Biochemist: The target is a family 105 glycoside hydrolase, with this sequence: MPSHMHGVAAEDVHKQIRLLIHELVNIKDTTGEFLLKLDDGRIIDTKGWNDWEWTHGIGLYGIWKYYEMTGEDEWLKIIEDWFQARFKEGHKGKNINTMAVFLTLAFVYEKTGNPTYLPWLDSWAEWAYHDLPRTRHGGMQHITYLEVNDQQLWDDTLMMTVMPLAKIGLVLNRPHYVAEAKKQFLLHIQYLFDTKTGLFFHGWTFKDGGHNFADARWARGNSWVTIVIPEFLELVGLKTDDPLGSHLINTLESQCEVLAKLQVPNGLWRTLLDVSEEEGSYVEASATAGFAYGMLKAERRRYVGKQYSEVAVKAIKAVLENISPEGELLNTSFGTGMGHDLQHYKDIPRTSMPYGQAMAMMALVEFLRVFV

The starting minibinder is: DDFDDFLRERRERRRRLRERYGPEELAEVEAHDALDEALAILYFRYGDDAYAKLAEYRRAGYTPAQAYELEARRR

Predicted structure:
């Protein structure tokens, strides 16, 4: 039975999710502007569907969320075809960002039992656990295609590598992977959570006496945390009275309180959360979708109270208004490295990206789960 | 020493994967590992200079696999 949820018909949300998926798999970088051209001659297409970067890893996870809800094999086929093609081509390097695809593959393996996925899951999890460089105190160093990022912790790492490692630990019955994931959450919160504001900085470096770079309270970086806390709590079954569970919930609640105050009237958030549009902090739809997802999931799971429902619904409506007739999520920002000043974030161009499509899918799926 | 332990642990992990999975299942997984193996040994030796060292090897005409072998045999 289709219903209207806050003035939105459930069937219209389903149509938008399907449109987002079809556009995602057809995105092309027609100008080459968003290619990563590495010093060793490798070229990474972050925008087009047929390459291997964090943008595709998040892309896959968005499609997985819709498959998980609907059971429609069409979506699973898109996911499995992507892996078949990429495995035949081979990966272009293991790093924090390229690990992101394995969250989805671990769920797909759990669902399908396809044994050809096991060597990939096993090998990459062993790499993340043993080989991935560590910072002082043992944090996962945010190594990427472009930069070693020596001694750096980024918000992103929790979503891109820590979550896949945790899921693989559950699937392969390796409790030391789950323990490592818990350690990484603790370390990233310790160095990235700004207790003065309740928001997260984008990064931390142990170099130069330790600092948070530009002190940027960047929307997409924050959205990774808003997404991963409810995801991790659910994944490992952490209870509200567990010390780590309580710590994660309290951190999320603090963030949500501030996010609720910073939402602009049209339902979006600015790319630098605490910087005005007049100062160049443009509104950004992909992070907005991530905030909506995390708030709705945390409410549904009873991790936070219902006071964020209106904030999240307003964000959902803003996301819907930012989906083009062709299914493109508008006002999605391009990928970035670590900014050393706030202007860096203001200068990130907006373009449709696989990850933006997926974050909108995730938000809309969670909206359906909460209200249907 | 620490380097010998590093190499032994890497060989042992590879051996366990090969015992656990057949060669067909591992063929695609391992087909493109040469870069990652080279980076692992270079990171162990040179820390955050690993990518610069790999670039030096590439300018000298070595593949990642050759860079790995040279570093693995080095005292």
């Amino acid at each position: 039975m289709p219903s209207h949820m806050h003035g939105v018909a459930a069937e219209d949300v389903h149509k938008q999710i399907r449109l987002l998926i079809h556009e995602l798999v057809n995105i092309k970088d027609t100008t080459g502007e968003f290619l990563l051209k590495l010093d060793d001659g490798r070229i990474i297409d972050t925008k087009g569907w047929n390459d291997w970067e964090w943008t595709h890893g998040i892309g896959l996870y968005g499609i997985w969320k819709y498959y998980e809800m609907t059971g429609e094999d069409e979506w699973l086929k898109i996911i499995e075809d992507w892996f078949q093609a990429r495995f035949k081509e081979g990966h272009k390097g293991k790093n924090i960002n390229t690990m992101a695809v394995f969250l989805t593959l671990a769920f797909v393996y759990e669902k399908t039992g396809n044994p050809t996925y096991l060597p990939w899951l096993d090998s990459w999890a062993e790499w993340a656990y043993h080989d991935l460089p560590r910072t002082r105190h043992g944090g996962m160093q945010h190594i990427t295609y472009l930069e070693v990022n020596d001694q750096q912790l980024w918000d992103d790492t929790l979503m891109m590598t820590v979550m896949p490692l945790a899921k693989i630990g559950l699937v392969l019955n390796r409790p030391h992977y789950v323990a490592e994931a818990k350690k990484q959450f603790l370390l990233h919160i310790q160095y990235l959570f700004d207790t003065k504001t309740g928001l997260f900085f984008h990064g931390w470096t142990f170099k130069d006496g330790g600092h948070n770079f530009a002190d940027a309270r960047w929307a997409r970086g924050n959205s990774w945390v808003t997404i991963v806390i409810p995801e991790f709590l659910e994944l490992v079954g952490l209870k509200t009275d567990d010390p780590l569970g309580s710590h994660l919930i309290n951190t999320l609640e603090s963030q949500c309180e501030v996010l609720a105050k910073l939402q602009v009237p049209n339902g979006l958030w600015r790319t630098l959360l605490d910087v005005s549009e007049e100062e160049g902090s443009y509104v950004e739809a992909s992070a907005t979708a991530g905030f909506a997802y995390g708030m709705l999931k945390a409410e549904r799971r009873r991790y936070v109270g219902k006071q964020y429902s209106e904030v999240a619904v307003k964000a959902i409506k803003a996301v819907l208004e930012n989906i083009s007739p062709e299914g493109e999520l508008l006002n999605t920002s391009f990928g970035t490295g670590m900014g050393h000043d706030l202007q860096h974030y203001k200068d990130i161009p907006r373009t449709s990206m696989p990850y933006g499509q997926a974050m909108a899918m995730m938000a809309l799926v969670e909206f359906l789960r909460v209200f249907v | 020493d620490d380097f010998d332990d590093f190499l032994r642990e890497r060989r042992e992990r590879r051996r366990r994967l090969r015992e656990r999975y057949g060669p067909e299942e591992l063929a695609e997984v391992e087909a493109h590992d040469a870069l990652d193996e080279a980076l692992a040994i270079l990171y162990f030796r040179y820390g955050d200079d690993a990518y610069a060292k790999l670039a030096e090897y590439r300018r000298a005409g070595y593949t990642p696999a050759q860079a790995y072998e040279l570093e693995a045999r080095r005292r």

Structural biologist: Every structure and binding outcome here comes from prediction rather than measurement.

Biochemist: The first trial is Y43F, in the binder's second helix, where Tyr43 rests against the target's Pro133. Does it strengthen the binder's hold?

Structural biologist: Yes, it strengthens predicted binding, and this design becomes the reference, the one we build on and compare against. Phe43 meets the target's Ile143 and Val148, while binder Tyr51 shifts from Ile143 to the target's Leu146 and Glu147 and hydrogen-bonds to the Thr144 backbone. Losing the hydroxyl probably suits these nonpolar neighbours of position 43.

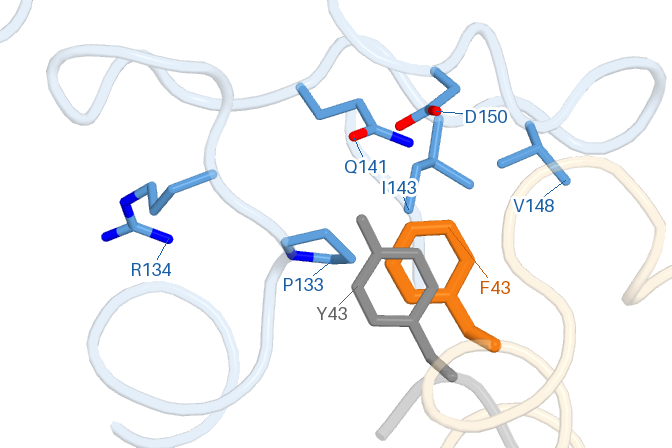
Y43F is shown near Pro133, Ile143 and Val148, with the old side chain gray, the new one orange and target residues blue. In every panel, a dashed line is a polar contact in that particular model; a bond that most other predictions lack is treated as absent in the text.

Biochemist: Binder Arg20, in the first helix, forms a salt bridge with target Asp122 but lies near the like-charged Arg174. Binder Val29, in the second, touches target Pro119 and Trp120. Would R20H/V29Y hurt binding?

Structural biologist: Yes, it's predicted to hurt badly, so the reference stays. The binder can no longer be placed reliably, leaving no new contacts to interpret. A lost salt bridge or crowding by tyrosine could be responsible, but the mutations can't be separated.

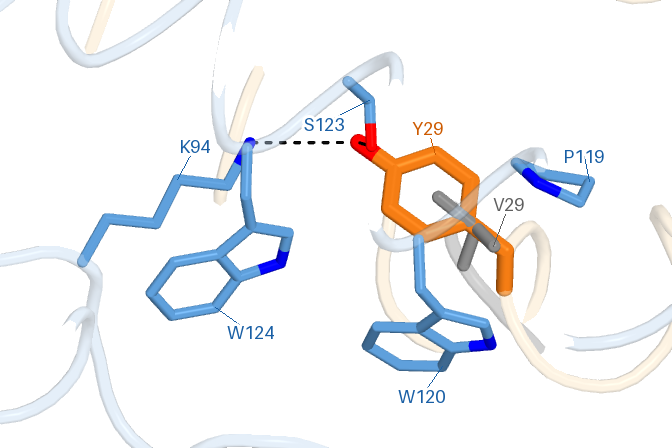
V29Y is shown with target Pro119, Trp120 and Ser123.

Biochemist: In the binder's third helix, Arg58 touches target Asp40 and Gly41 and hydrogen-bonds to the Asp40 backbone. Would R58K be expected to raise or lower binding?

Structural biologist: Neither; it would likely leave binding about the same, and Arg58 stays. Lysine keeps the backbone hydrogen bond, which suggests that either long, positive side chain can serve.

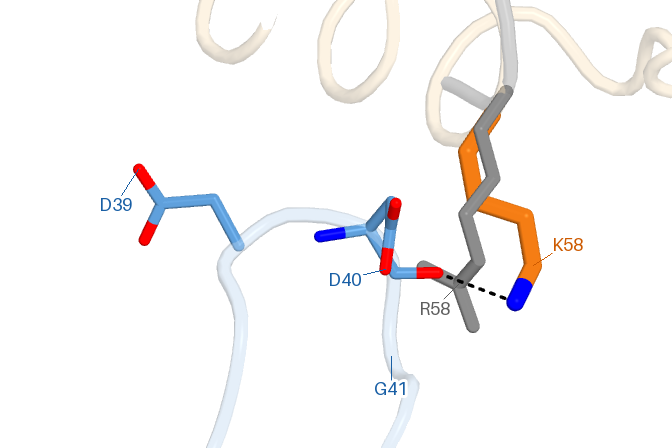
R58K is shown with target Asp39, Asp40 and Gly41.

Biochemist: Binder Glu28, in the second helix, lies against target Phe87, and binder Ala55, in the third, against target Asp39. Does E28F/A55M make a better binder?

Structural biologist: No, a far worse one in the prediction, and neither mutation is kept. Phe28 contacts target Trp120 instead of Phe87, and Met55 reaches both Asp39 and Asp40. Extra nonpolar bulk beside those acidic groups may be unfavorable, though either mutation could cause the drop.

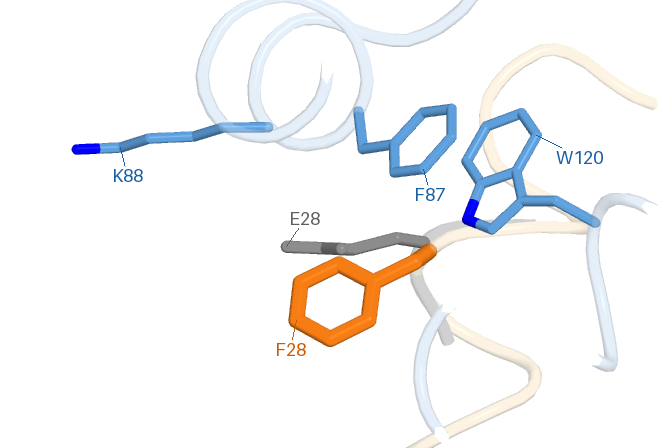
E28F is shown with target Phe87, Lys88 and Trp120.

Biochemist: E28M alone replaces that same glutamate beside target Phe87. Does it tighten the hold?

Structural biologist: No, modelled binding gets weaker, so Glu28 remains. Met28 touches target Phe87 and Lys88, while binder Leu54 loses contact with target Asp40. Both replacements at position 28 remove a negative charge near Lys88, which may matter, but the contacts don't settle it.

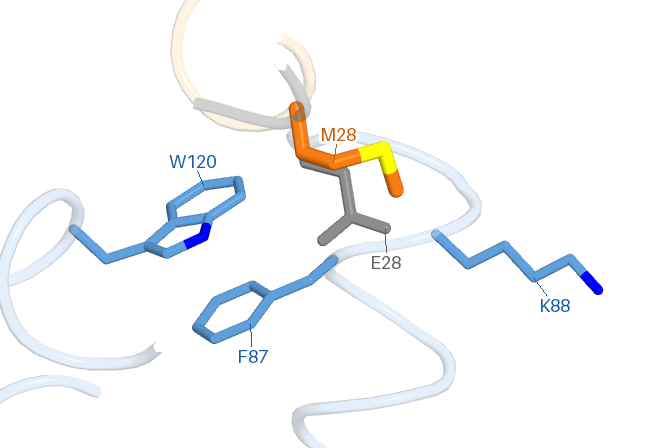
E28M is shown with target Phe87, Lys88 and Trp120.

Biochemist: Arg13, in the binder's first helix, leans on target His130 and forms a salt bridge with Asp131. Would R13F hurt how the binder sticks?

Structural biologist: No, it's actually predicted to help, and it joins the reference. Phe13 lies against target Glu126 and Trp127, and binder Arg16 gains a salt bridge to Glu126. Binder Asp36 also hydrogen-bonds to the target's Lys94 backbone, although that happens in both rejected Glu28 variants too. Aromatic packing and the new charge pair plausibly outweigh the lost bridge.

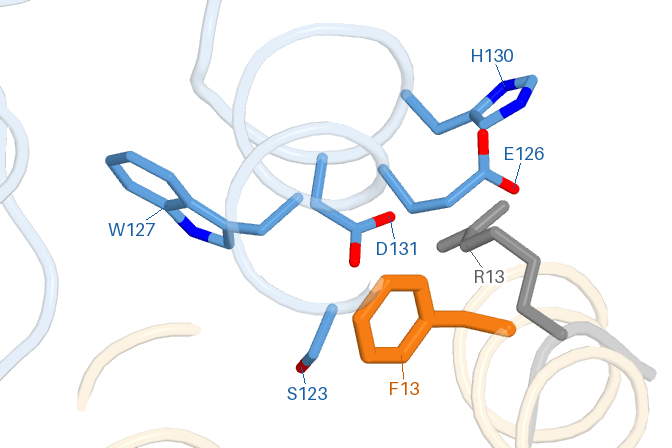
R13F is shown with target Glu126, Trp127, His130 and Asp131.

Biochemist: Gly47, in a binder loop, only grazes target Val148. Relative to the reference, would G47M be expected to raise or lower binding?

Structural biologist: Lower it, most likely, and by a lot, so glycine stays. Methionine merely brushes target Val148 and Asp150. Binder Asp48 and His32 lose their hydrogen bonds to the target backbone at Asp150 and Glu89, and Phe13 slips from target Trp127 to Ser123. The loop may need a backbone shape that glycine adopts more easily.

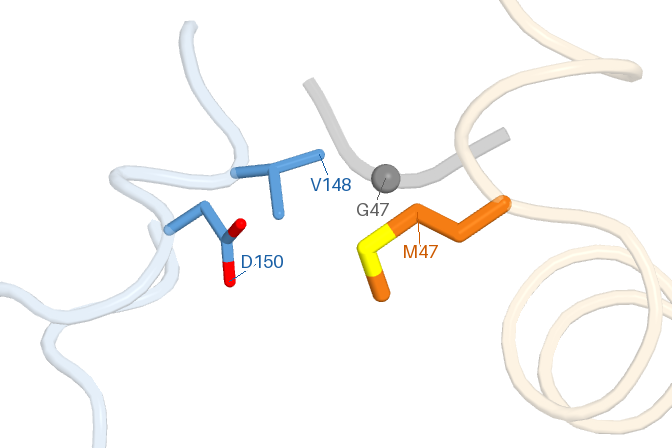
G47M is shown with target Val148 and Asp150.

Biochemist: Binder Leu54, in the third helix, touches target Asp40, while Ala72, in the fourth, has no consistent target partner. Does L54N/A72E make this a better binder?

Structural biologist: Yes, by prediction it does, and both mutations enter the reference. Asn54 hydrogen-bonds to Asp40, while Glu72 makes no lasting contact. An amide seems a better partner for aspartate than leucine is, but without either mutation tried alone, the credit belongs to the pair.

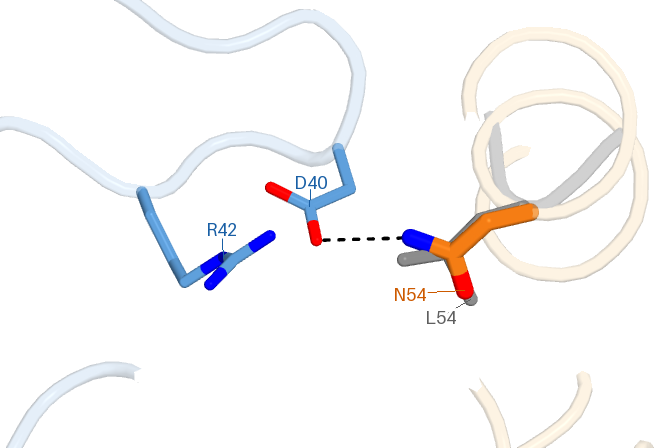
L54N is shown with target Asp40 and Arg42.

Biochemist: In the binder's second helix, Leu35 sits against target Arg42, and Phe43 now touches target Pro133, Gln141, Val148 and Asp150. Does L35W/F43Y strengthen binding?

Structural biologist: No, computed binding weakens, and the reference stands. Trp35 finds no stable contact with the target. Tyr43 keeps Pro133 and Val148 and hydrogen-bonds to Gln141 and Asp150. Elsewhere, binder Asp33 gains polar contacts with target His91 and Lys94, but binder Asp36 loses its hydrogen bond to His91. The added hydrogen bonds may not repay the lost packing, though either mutation could be at fault.

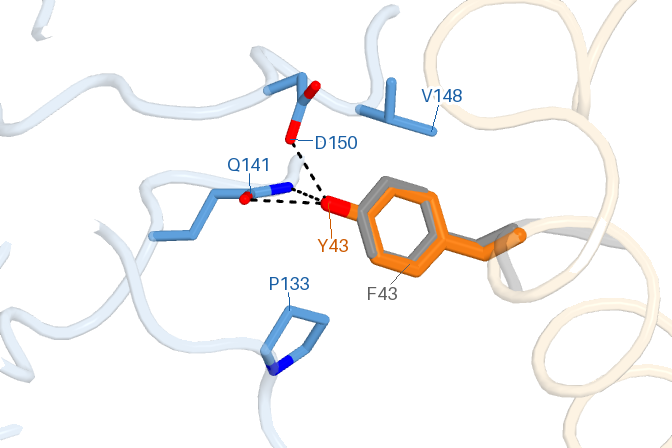
F43Y is shown with target Pro133, Gln141, Val148 and Asp150.

Biochemist: Would L35F alone, changing that leucine beside target Arg42, hurt binding?

Structural biologist: Yes, it's predicted to hurt severely, and it is dropped. Phe35 still touches Arg42, but binder Asp36 loses its hydrogen bond to the target's Lys94 backbone, and binder Phe43 parts from target Asp150. The rigid ring may nudge the helix out of position.

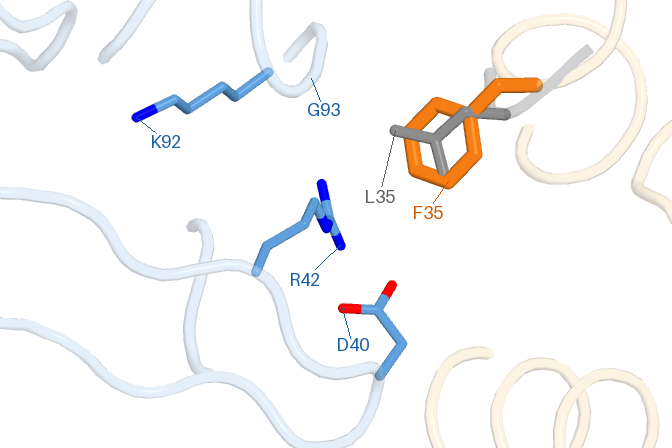
L35F is shown with target Asp40, Arg42, Lys92 and Gly93.

Biochemist: L35S puts a small polar residue in place of the leucine against Arg42. Would that be expected to raise or lower binding?

Structural biologist: Most likely lower it sharply, so Leu35 stays. Serine makes no persistent target contact. Binder Phe13 loses target Trp127, and binder Arg20 loses its packing against target Asp122 and its salt bridge to Glu126. With both larger and smaller replacements faring poorly, leucine's size and shape seem to matter.

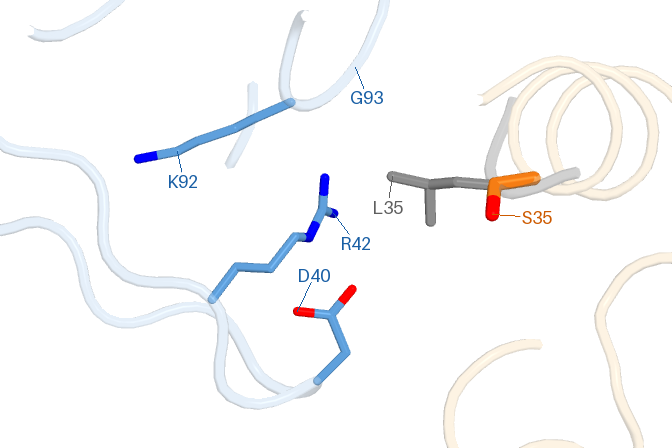
L35S is shown with target Asp40, Arg42, Lys92 and Gly93.

Biochemist: Tyr51, in the binder's third helix, hydrogen-bonds to the target's Thr144 backbone and lies along Tyr145, Leu146, Glu147 and Val148. Does Y51V make a better binder?

Structural biologist: No, a worse one as modelled, so tyrosine is retained. Valine only skims Leu146, Glu147 and Val148, and the hydrogen bond is gone. It is probably too short to cover this target loop.

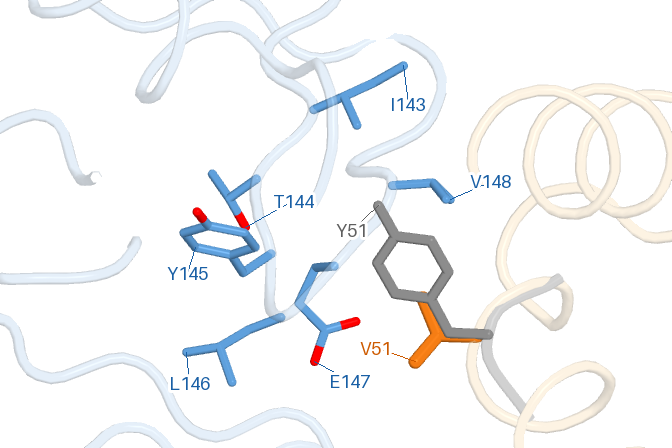
Y51V is shown with the target loop from Ile143 to Val148.

Biochemist: Binder Leu17, in the first helix, contacts target Asp122 and Ser123, and binder Phe43 sits among target Pro133, Gln141, Val148 and Asp150. Does L17I/F43P strengthen the hold?

Structural biologist: No, predicted binding gets much weaker, and neither mutation is kept. Ile17 has the same partners, but Pro43 retains only Val148, and binder Phe13 loses target Trp127 and Asp131. Proline removes the aromatic surface and tends to distort helices, making it the likelier cause, though the trial doesn't isolate it.

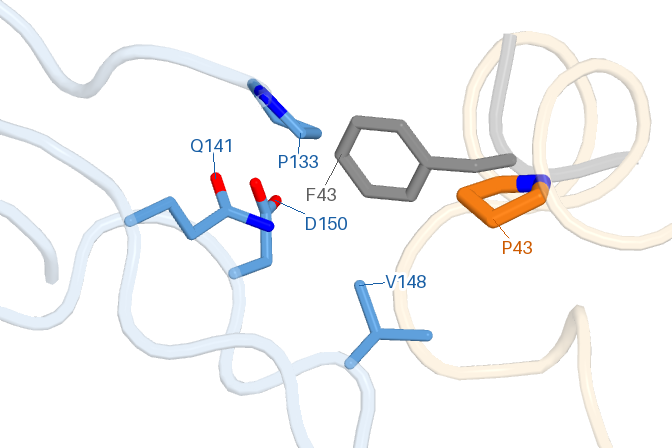
F43P is shown with target Pro133, Gln141, Val148 and Asp150.

Biochemist: Which design is best overall?

Structural biologist: The one carrying R13F/Y43F/L54N/A72E, which is predicted to bind far better than the start and has a confidently modelled interface: DDFDDFLRERREFRRRLRERYGPEELAEVEAHDALDEALAILFFRYGDDAYAKNAEYRRAGYTPAQAYELEERRR

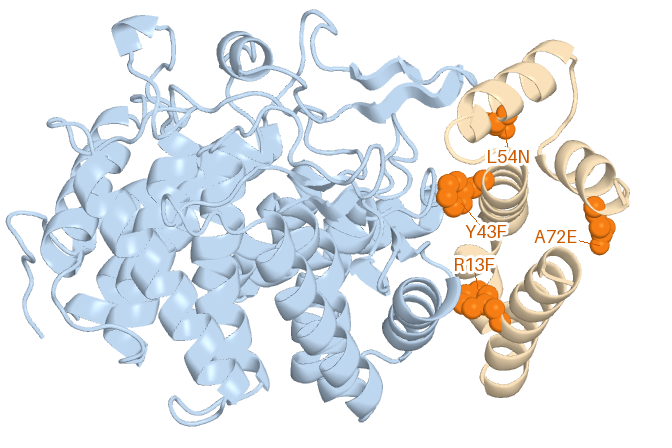
The final complex is shown with the target pale blue, the binder pale orange and side chains that differ from the start as orange spheres.

Biochemist: So what does this target want from a binder?

Structural biologist: The predictions favor well-placed aromatic rings on the binder: Phe13 against the target helix at Glu126 and Trp127, Phe43 by target Pro133 and Val148, and Tyr51 along the target loop from Thr144 to Val148. They also favor leucine at binder position 35, against target Arg42, and glycine at 47. Binder Leu17, Tyr21 and Val29 add packing around target Pro119 and Asp122, though none is tested alone.

Polar contacts complete the modelled interface. Binder Arg10, Arg16 and Arg20 pair with target Asp131, Glu126 and Asp122, and binder Asp36 with target Lys94. Near target Asp40, arginine or lysine serves at binder position 58, and asparagine at 54 is favored together with Glu72.

The predictions argue against replacing the binder's Glu28 with a nonpolar residue, enlarging or shrinking Leu35, adding bulk at Gly47, shortening Tyr51 and, less certainly, putting proline at 43.